Reshaping an antibody Fv against a bacterial LuxR-type protein

A tyrosine stands out from a loop between helices on the target, a bacterial HTH LuxR-type domain-containing protein, and the starting antibody Fv gathers its heavy-chain loops around that ring. All the structures and binding effects described here come from computation, and none has been measured.

Target sequence: MARPPGRWPGMDHQLSPREAEVVAFITQGLSNQDITERAYLSMNTVKTYIRSAYLKMGVTTRSQAVRWGMQHGMDDPRQSQ

Starting Fv: VH: EVQLQQSGAELVRPGALVKLSCKASGFTVIEYVIHWVKQRPEQGLELIGWINPHEGKTIYDPKFQDKASITADTSSNTAYLQLSSLTSEDTAVYYCARHWLGKIDYWGQGTTLTVSS VL: DIKMTQSPSSMSASLGESVTITCKASRDIKNRLSWYQQKPWKSPKTLIYYANKLMDGVPSRFSGSGSGQDYSLTISSLESDDTATYYCLQLAKNPSTFGSGTKLELK

Structure prediction before any mutation:
């Protein structure tokens, strides 16, 4: 049997690991510039992930995204083994 | 299960070039940042640099900028560390590690490189 | 580059004691500090990230604290399994930099 893939927050809503990473940082109150530095992404890539993540989450504003992230436990996304 | 499987031990001569591999399983390497870390015998950890395979972006500690080349092959789900112009100072264990959510969460088992004259 | 000054370089302590290891950054790293445990001939293991958050599976007797430039790892109720070298790493600014390590021996 093949190894099961890892899990991450927002997976059940079709977020990729990178989209989940960006949403988690948004939920923590980081700016786009902070996200580029912490996730090692270009600004254009951060904006692209925000746009695609918002569509999957069904939100249109950053405040809605923060609320969504808090509702889905993304303000402290721990990783299980 | 997430794992980083590193290539086997290498014994090489000074002046040579070596390419070490770090194969990801349980995740796709394009979605993460991979760090490379050096540890000389009985010494501490040193960051060599990292790669973001999605963008092809690399960053090196200046001490390694003329020594190391970090690449990734998304089709084989593998990151690589190439070391050139080897000297005895390059004798070390080399680790790869996954970075996600602002932290290193998984480490490879390490590859021992011995540079012997 | 941000310099990490880790102390002490080595220490001995008895089972059941509490020990504290420190790292001082040359500038504010805004809690972007991680702690690692490395046993002989093994790869490092991440214990703590963001200064005080435990990785899953890490015993609660490990704790991190600090802010700004000054950070600490505390290990309470030492067990024999805690014999290792401990490293801090700042992840605030590239290139990320490790502390020099603290070798902890029991007895």
């Amino acid at each position: 049997m093949a190894r099961p893939p890892g899990r991450w927050p927002g997976m059940d809503h079709q977020l990729s690991p990178r989209e989940a990473e960006v949403v988690a940082f948004i939920t923590q109150g980081l700016s786009n510039q902070d996200i580029t530095e912490r996730a090692y992404l270009s600004m254009n890539t951060v904006k692209t992930y925000i746009r695609s993540a918002y569509l999957k989450m069904g939100v249109t504003t950053r405040s809605q995204a923060v609320r969504w992230g808090m509702q889905h436990g993304m303000d402290d996304p721990r990783q299980s083994q | 299960e997430v794992q980083l499987q590193q290539s086997g031990a290498e014994l090489v001569r000074p002046g040579a070039l070596v390419k070490l591999s770090c194969k990801a399983s349980g995740f796709t390497v394009i979605e993460y940042v991979i760090h490379w870390v050096k540890q000389r015998p009985e010494q501490g950890l040193e960051l060599i640099g990292w790669i973001n395979p999605h963008e092809g972006k690399t960053i090196y500690d200046p001490k390694f900028q003329d020594k190391a080349s970090i690449t990734a092959d998304t089709s084989s789900n593998t990151a690589y560390l190439q070391l050139s112009s080897l000297t005895s100072e390059d004798t070390a264990v080399y680790y790869c590690a996954r970075h996600w959510l602002g932290k290193i969460d998984y480490w490879g088992q390490g590859t021992t490189l011995t540079v012997s004259s | 580059d941000i310099k990490m000054t880790q102390s002490p370089s080595s220490m001995s302590a008895s089972l059941g004691e509490s020990v504290t290891i420190t790292c001082k950054a040359s500038r504010d790293i805004k809690n972007r500090l991680s702690w690692y445990q490395q046993k002989p001939w093994k790869s490092p293991k991440t214990l703590i990230y963001y200064a005080n958050k435990l990785m899953d599976g890490v015993p609660s007797r490990f704790s991190g604290s600090g802010s700004g430039q000054d950070y600490s790892l505390t290990i309470s109720s030492l067990e024999s399994d805690d014999t290792a070298t401990y490293y801090c790493l700042q992840l605030a600014k590239n290139p990320s930099t490790f502390g020099s390590g603290t070798k902890l021996e029991l007895k």

Numbering runs sequentially along each chain. Binder residues carry the prefix VH or VL, and residues without a prefix belong to the target. The tyrosine is Y40, surrounded by VH V33, VH H35, VH W50 and VH H99. Nearby, VH W100 and VH L101 meet the helix bearing P17 and E21, while the light chain faces R38. Each design modifies the current lead, the best design up to that point, and is compared with it.

1. VH R98->Q replaces a CDR-H3 arginine that has no lasting contact with the target. The variant is predicted to be less able to bind. Glutamine makes no contact either; VH V2 gains P5 and VH L101 gains F25, but VH W100 loses P17. The arginine may help hold the loop in shape. The starting design remains the lead.

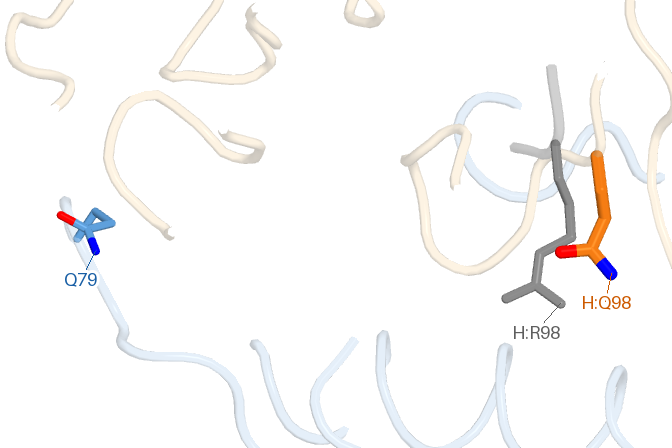
VH R98->Q near target Q79, with the old side chain in gray, the new one in orange and target residues in blue. Here and below, any dashes link polar atoms that lie close in one sampled model; the description keeps to bonds found in a majority of the models.

2. VH W50->N/VL D56->K changes a CDR-H2 tryptophan that rests against Y40 and a CDR-L2 aspartate that grazes Q79, S80 and Q81. With these swaps, the binder is expected to bind far less readily. No reliable pose emerges, so the new contacts are unknown. Removing a broad aromatic surface beside Y40 is a plausible cause, but the charge reversal could also contribute.

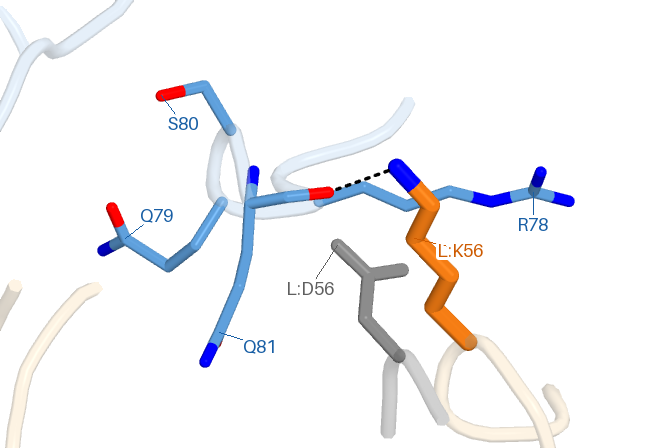
VL D56->K beside target R78, Q79, S80 and Q81.

3. VH E31->L alters a CDR-H1 glutamate that lies against P17 and hydrogen-bonds to R18 through its own backbone. Carrying it, the binder is modelled to bind worse than the current lead. Leucine keeps P17 but loses the bond, and VH N52 also releases R18, although VH H54 gains a bond to Y49. A bulky nonpolar group may be ill suited to this spot beside an arginine.

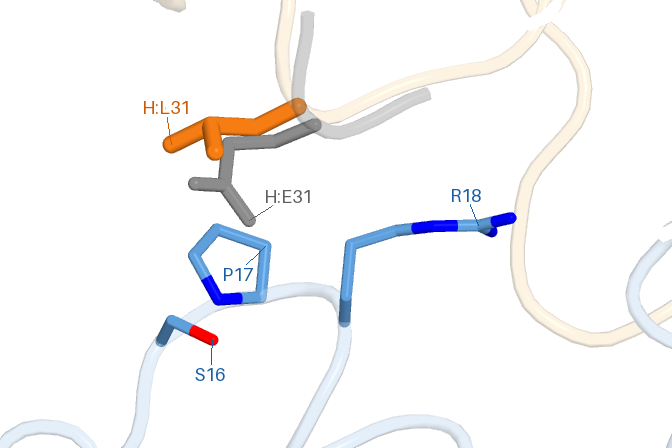
VH E31->L with target S16, P17 and R18.

4. VH D105->G removes a CDR-H3 side chain that only brushes Q79. The swap is predicted to leave the binder better able to bind. Glycine itself hardly reaches Q81, but VH R98 now hydrogen-bonds to the Q81 backbone, VH W100 leans on Q81, and VH H54 bonds to Y49. Removing the aspartate's bulk and charge probably lets the target's tail settle against the loop. This design becomes the lead.

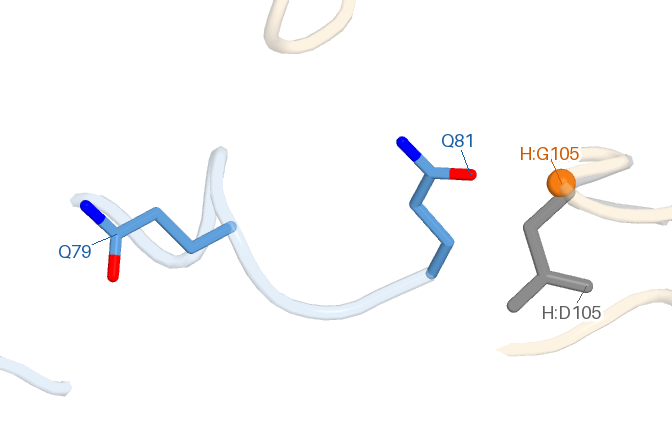
VH D105->G near target Q79 and Q81.

5. VH G26->H/VH Y32->N changes a CDR-H1 glycine, whose backbone pairs with that of G6, and a tyrosine that covers P17. Predicted binding now comes far less readily. Histidine keeps the backbone pairing, bonds to R3 and touches P5, while asparagine leaves P17 and only skims R18. VH E1 also loses P4, and VH Y106 loses Q81. Aromatic rings stack well on proline, so losing the tyrosine may be costly, though replacing glycine could also strain the loop.

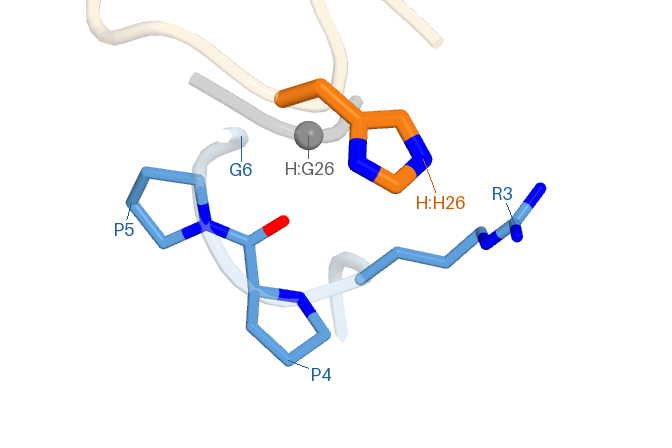
VH G26->H with target R3, P4, P5 and G6.

6. VH L101->I/VL L54->I exchanges leucines for their isomer. The CDR-H3 leucine contacts E21, P77 and S80, with its backbone bonded to E21, while the CDR-L2 leucine just reaches R78. Carrying both swaps, the binder is computed to bind far worse than the current lead. Its pose is too uncertain to interpret. Isoleucine branches next to the backbone and might crowd the E21 bond, but either swap could be responsible.

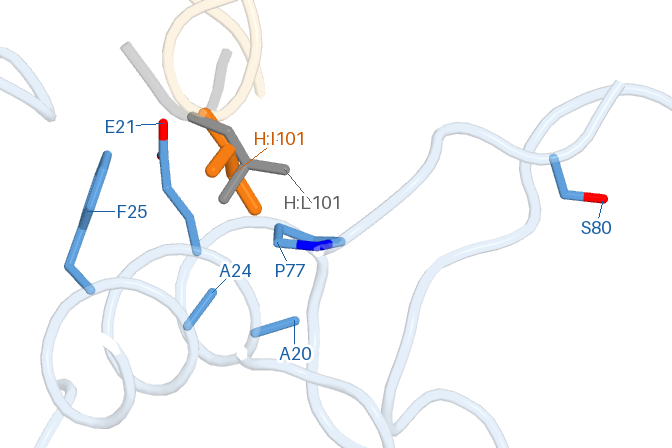
VH L101->I among target A20, E21, A24, F25, P77 and S80.

7. VH V33->P/VH G105->S replaces the CDR-H1 valine against Y40 and the CDR-H3 glycine at the edge of Q81. The variant is expected to be much less able to bind. The complex cannot be placed with confidence. Proline restricts the backbone and removes its amide hydrogen, which could distort the pocket around Y40, although serine's share of the loss is unknown.

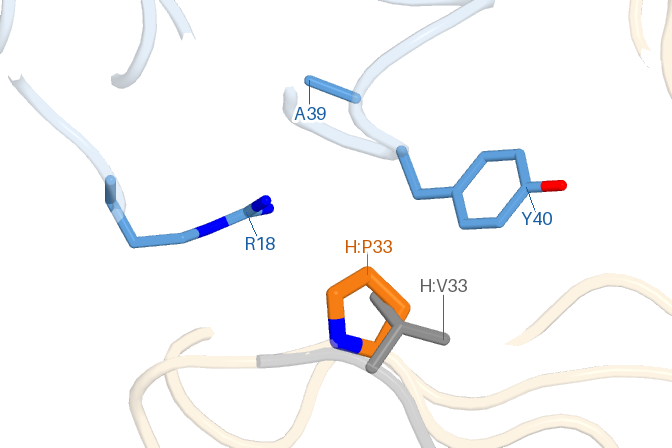
VH V33->P with target R18, A39 and Y40.

8. VH L101->M returns to the leucine that meets E21, P77 and S80. With this swap, the binder is predicted to bind more readily. Methionine preserves the backbone bond to E21 and the contacts with E21 and S80, and trades P77 for A24. Elsewhere, VH K103 meets Q81 and VH E55 settles against T45. An unbranched, flexible side chain seems to follow this helix surface better. The swap joins VH G105 in the lead.

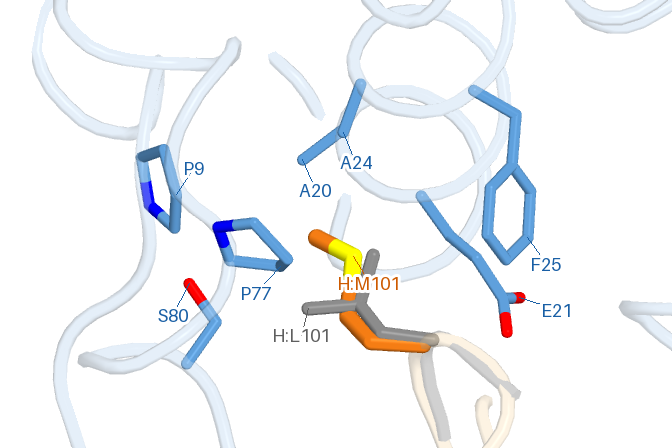
VH L101->M among target E21, A24, P77 and S80.

9. VH E31->S/VL Y50->G shortens the glutamate against P17 and removes a CDR-L2 tyrosine that lies along R38 and hydrogen-bonds to it. Carrying these swaps, the binder is modelled to bind much like the current lead. Serine still touches P17, while glycine has no persistent contact. Unless the effects cancel, a small polar residue is tolerated at VH 31 and the tyrosine contributes little. The lead is unchanged.

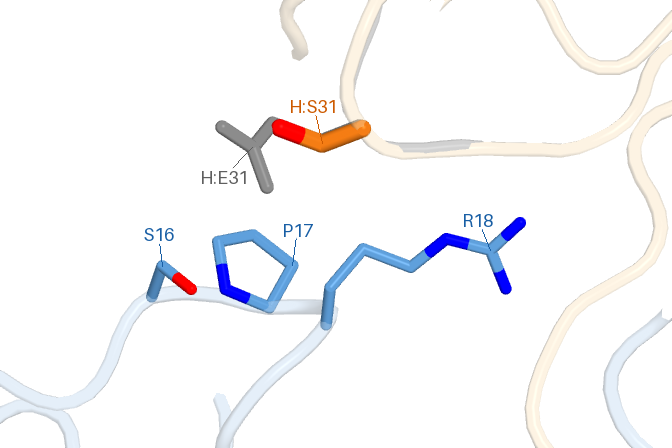
VH E31->S with target S16, P17 and R18.

10. VH W100->Y/VH M101->L changes the tryptophan spanning W8, P17, E21, S80 and Q81, and reverts the methionine against E21, A24 and S80. The pair is predicted to leave the binder far less able to bind. Both backbone-involving hydrogen bonds, to P17 and E21, survive, but neither new residue reaches S80 or Q81, and VH K103 loses Q81 too. The loop appears to release the target's tail. Since leucine already fares worse than methionine, tyrosine cannot take all the blame.

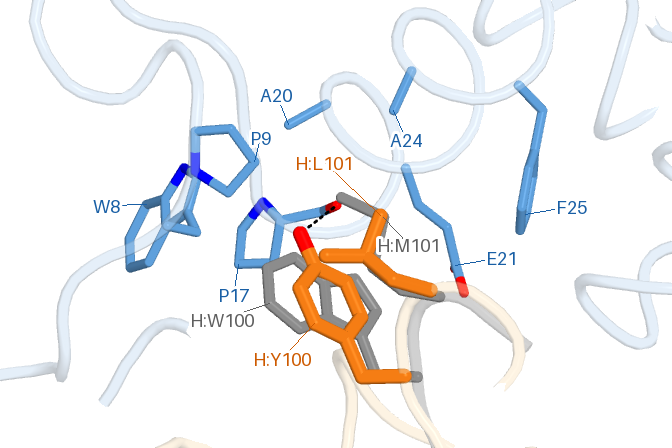
VH W100->Y/VH M101->L with target W8, P9, P17, E21 and A24.

11. VL Y50->I replaces the tyrosine that touches and hydrogen-bonds to R38. The binder is expected to bind about as before. Isoleucine still lies against the arginine but cannot supply the side-chain bond. That bond therefore seems dispensable, perhaps because water can satisfy R38 equally well. The lead keeps its tyrosine.

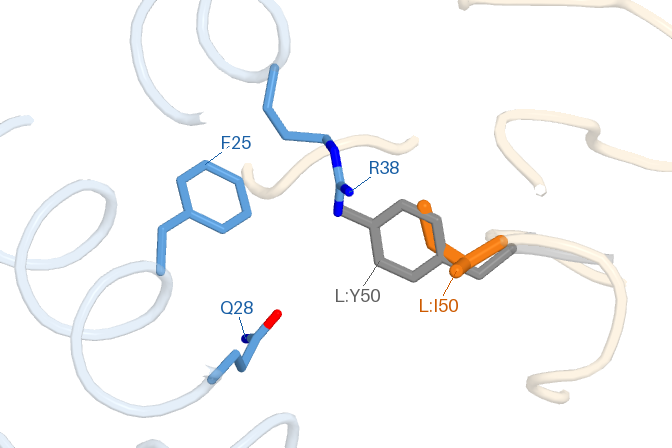
VL Y50->I near target F25, Q28 and R38.

12. VL R32->Y replaces a CDR-L1 arginine that presses against R38, positive charge beside positive charge. Carrying it, the binder is predicted to bind like the current lead. Tyrosine keeps the contact without the repulsion, and the backbones of VL L91 and VL A92 bond to R38, but VL Y50 loses its hold there. One arrangement around R38 apparently substitutes for another, and the swap is not kept.

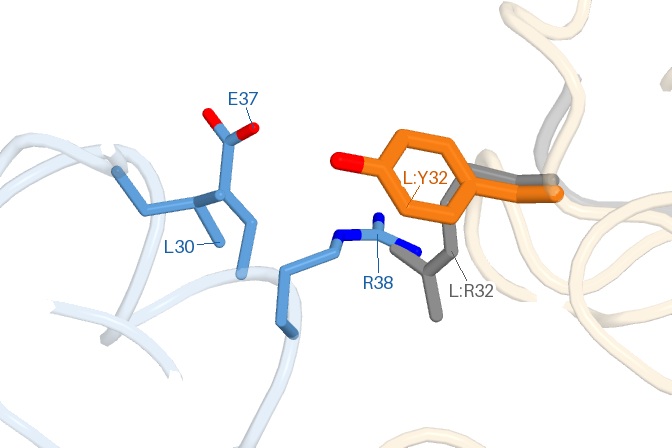
VL R32->Y near target L30, E37 and R38.

13. VH Y32->V/VH V33->A shrinks the CDR-H1 residues that meet P17 and Y40, respectively. The variant is computed to be far less able to bind. Alanine still touches Y40, and VH H35 gains a bond to it, but valine leaves P17. Hydrogen bonds to G6, Y49 and Q81 also disappear. As in design 5, losing the ring at VH 32 accompanies a large drop, suggesting that it matters, though neither design isolates it.

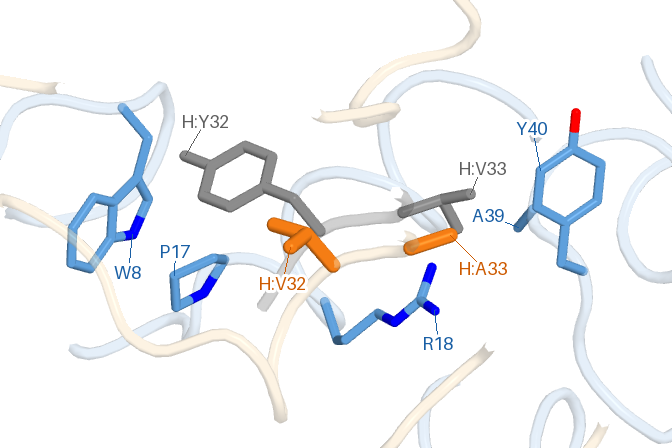
VH Y32->V/VH V33->A with target W8, P17, R18, A39 and Y40.

14. VL K93->R/VL P95->S changes CDR-L3 residues that have no consistent contact with the target. The binder is now predicted to bind more readily. Arginine lies against Y40 and hydrogen-bonds to the backbones of T36 and L41, while serine stays out of contact. The VL A92 backbone also bonds to Y40, and VL R32 leaves R38 as VL K53 approaches it. Arginine's flat guanidinium group can bridge backbone carbonyls in a way lysine rarely does, and serine may help by loosening the loop. Both swaps enter the lead.

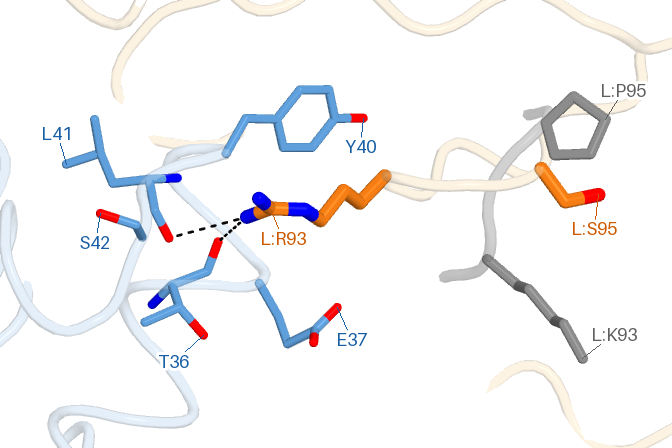
VL K93->R/VL P95->S with target T36, E37, Y40, L41 and S42, the old binder laid onto the new pose.

15. VL R93->H replaces the arginine that engages T36, Y40 and L41. Carrying it, the binder is expected to bind worse than the current lead. Histidine makes no sustained contact, and the bonds from VL A92 to Y40 and VH E31 to R18 vanish. Because VL S95 is still present, this supports a contribution from arginine itself, probably through its reach and its hydrogen-bond donors. The arginine stays.

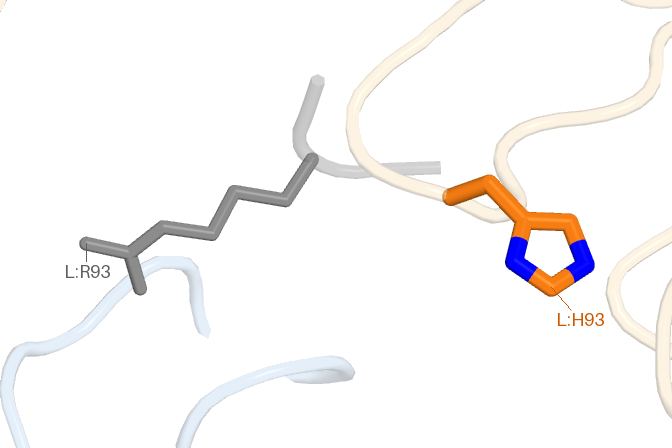
VL R93->H, with the old binder laid onto the new pose and no target residue close enough to be drawn.

16. VL Y50->N puts a small amide in place of the tyrosine bonded to R38. The variant is predicted to be about as able to bind. Asparagine only grazes R38, and VL R32 moves back against that residue. VH E31 and VH N52 lose their bonds to R18 without an evident net cost. Glycine, isoleucine and asparagine together suggest that VL 50 is permissive. The lead stands.

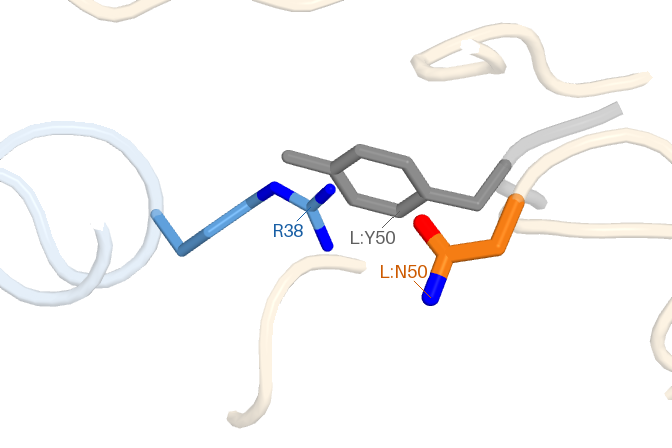
VL Y50->N beside target R38.

17. VH H99->L/VH W100->Y changes a histidine that touches Y40 and bonds to the R38 backbone, along with the tryptophan reaching from W8 and P17 to the tail. Modelled binding stays about as before. Leucine keeps Y40 but gives up the bond. Tyrosine loses W8 yet retains P17, E21, S80 and Q81. In contrast with design 10, VH M101 is present and the tail stays engaged, so tyrosine's fit may depend on its neighbours. Neither swap is carried forward.

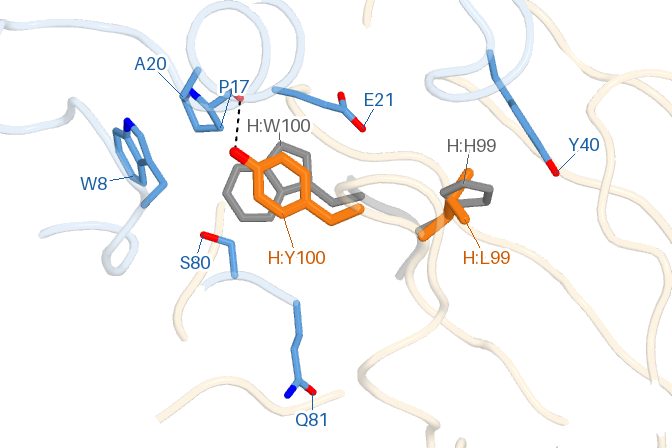
VH H99->L/VH W100->Y with target W8, P17, E21, Y40, S80 and Q81.

The best design overall is design 14, which carries VH L101->M/VH D105->G/VL K93->R/VL P95->S. It is predicted to bind far better than the starting Fv, and its interface is modelled with confidence.

Final Fv: VH: EVQLQQSGAELVRPGALVKLSCKASGFTVIEYVIHWVKQRPEQGLELIGWINPHEGKTIYDPKFQDKASITADTSSNTAYLQLSSLTSEDTAVYYCARHWMGKIGYWGQGTTLTVSS VL: DIKMTQSPSSMSASLGESVTITCKASRDIKNRLSWYQQKPWKSPKTLIYYANKLMDGVPSRFSGSGSGQDYSLTISSLESDDTATYYCLQLARNSSTFGSGTKLELK

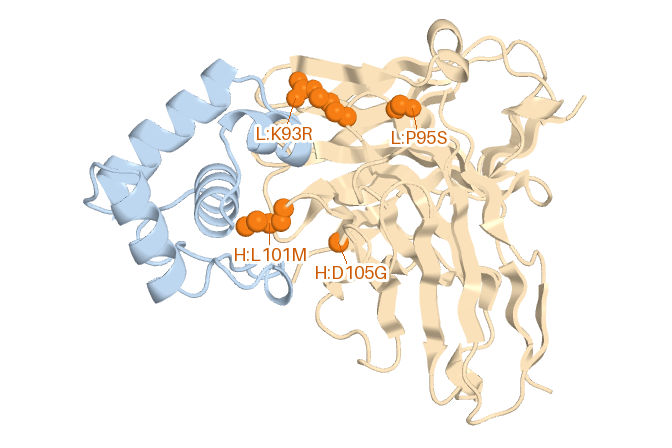
The final complex, with the target in pale blue, the binder in pale orange and side chains that differ from the start as orange spheres.

For this target, the predictions favor enclosing Y40 with VH V33, VH H35, VH W50 and a residue such as histidine or leucine at VH 99. They also favor a long hydrogen-bond donor, arginine, at VL 93 to reach the backbone on either side of Y40. Along the helix from P17 to A24, they favor aromatic rings at VH 32 and VH 100 and flexible methionine at VH 101. Glycine at VH 105, with arginine retained at VH 98, appears to accommodate the tail ending at Q81. The contacts with R38 from VL 32 and VL 50 tolerate change but offer no predicted gain.

The predictions argue against leucine at VH 31, glutamine at VH 98 and histidine at VL 93. On the less certain evidence of paired swaps, they also discourage shrinking VH Y32 or VH W50, placing proline at VH 33, and branching next to the backbone at VH 101.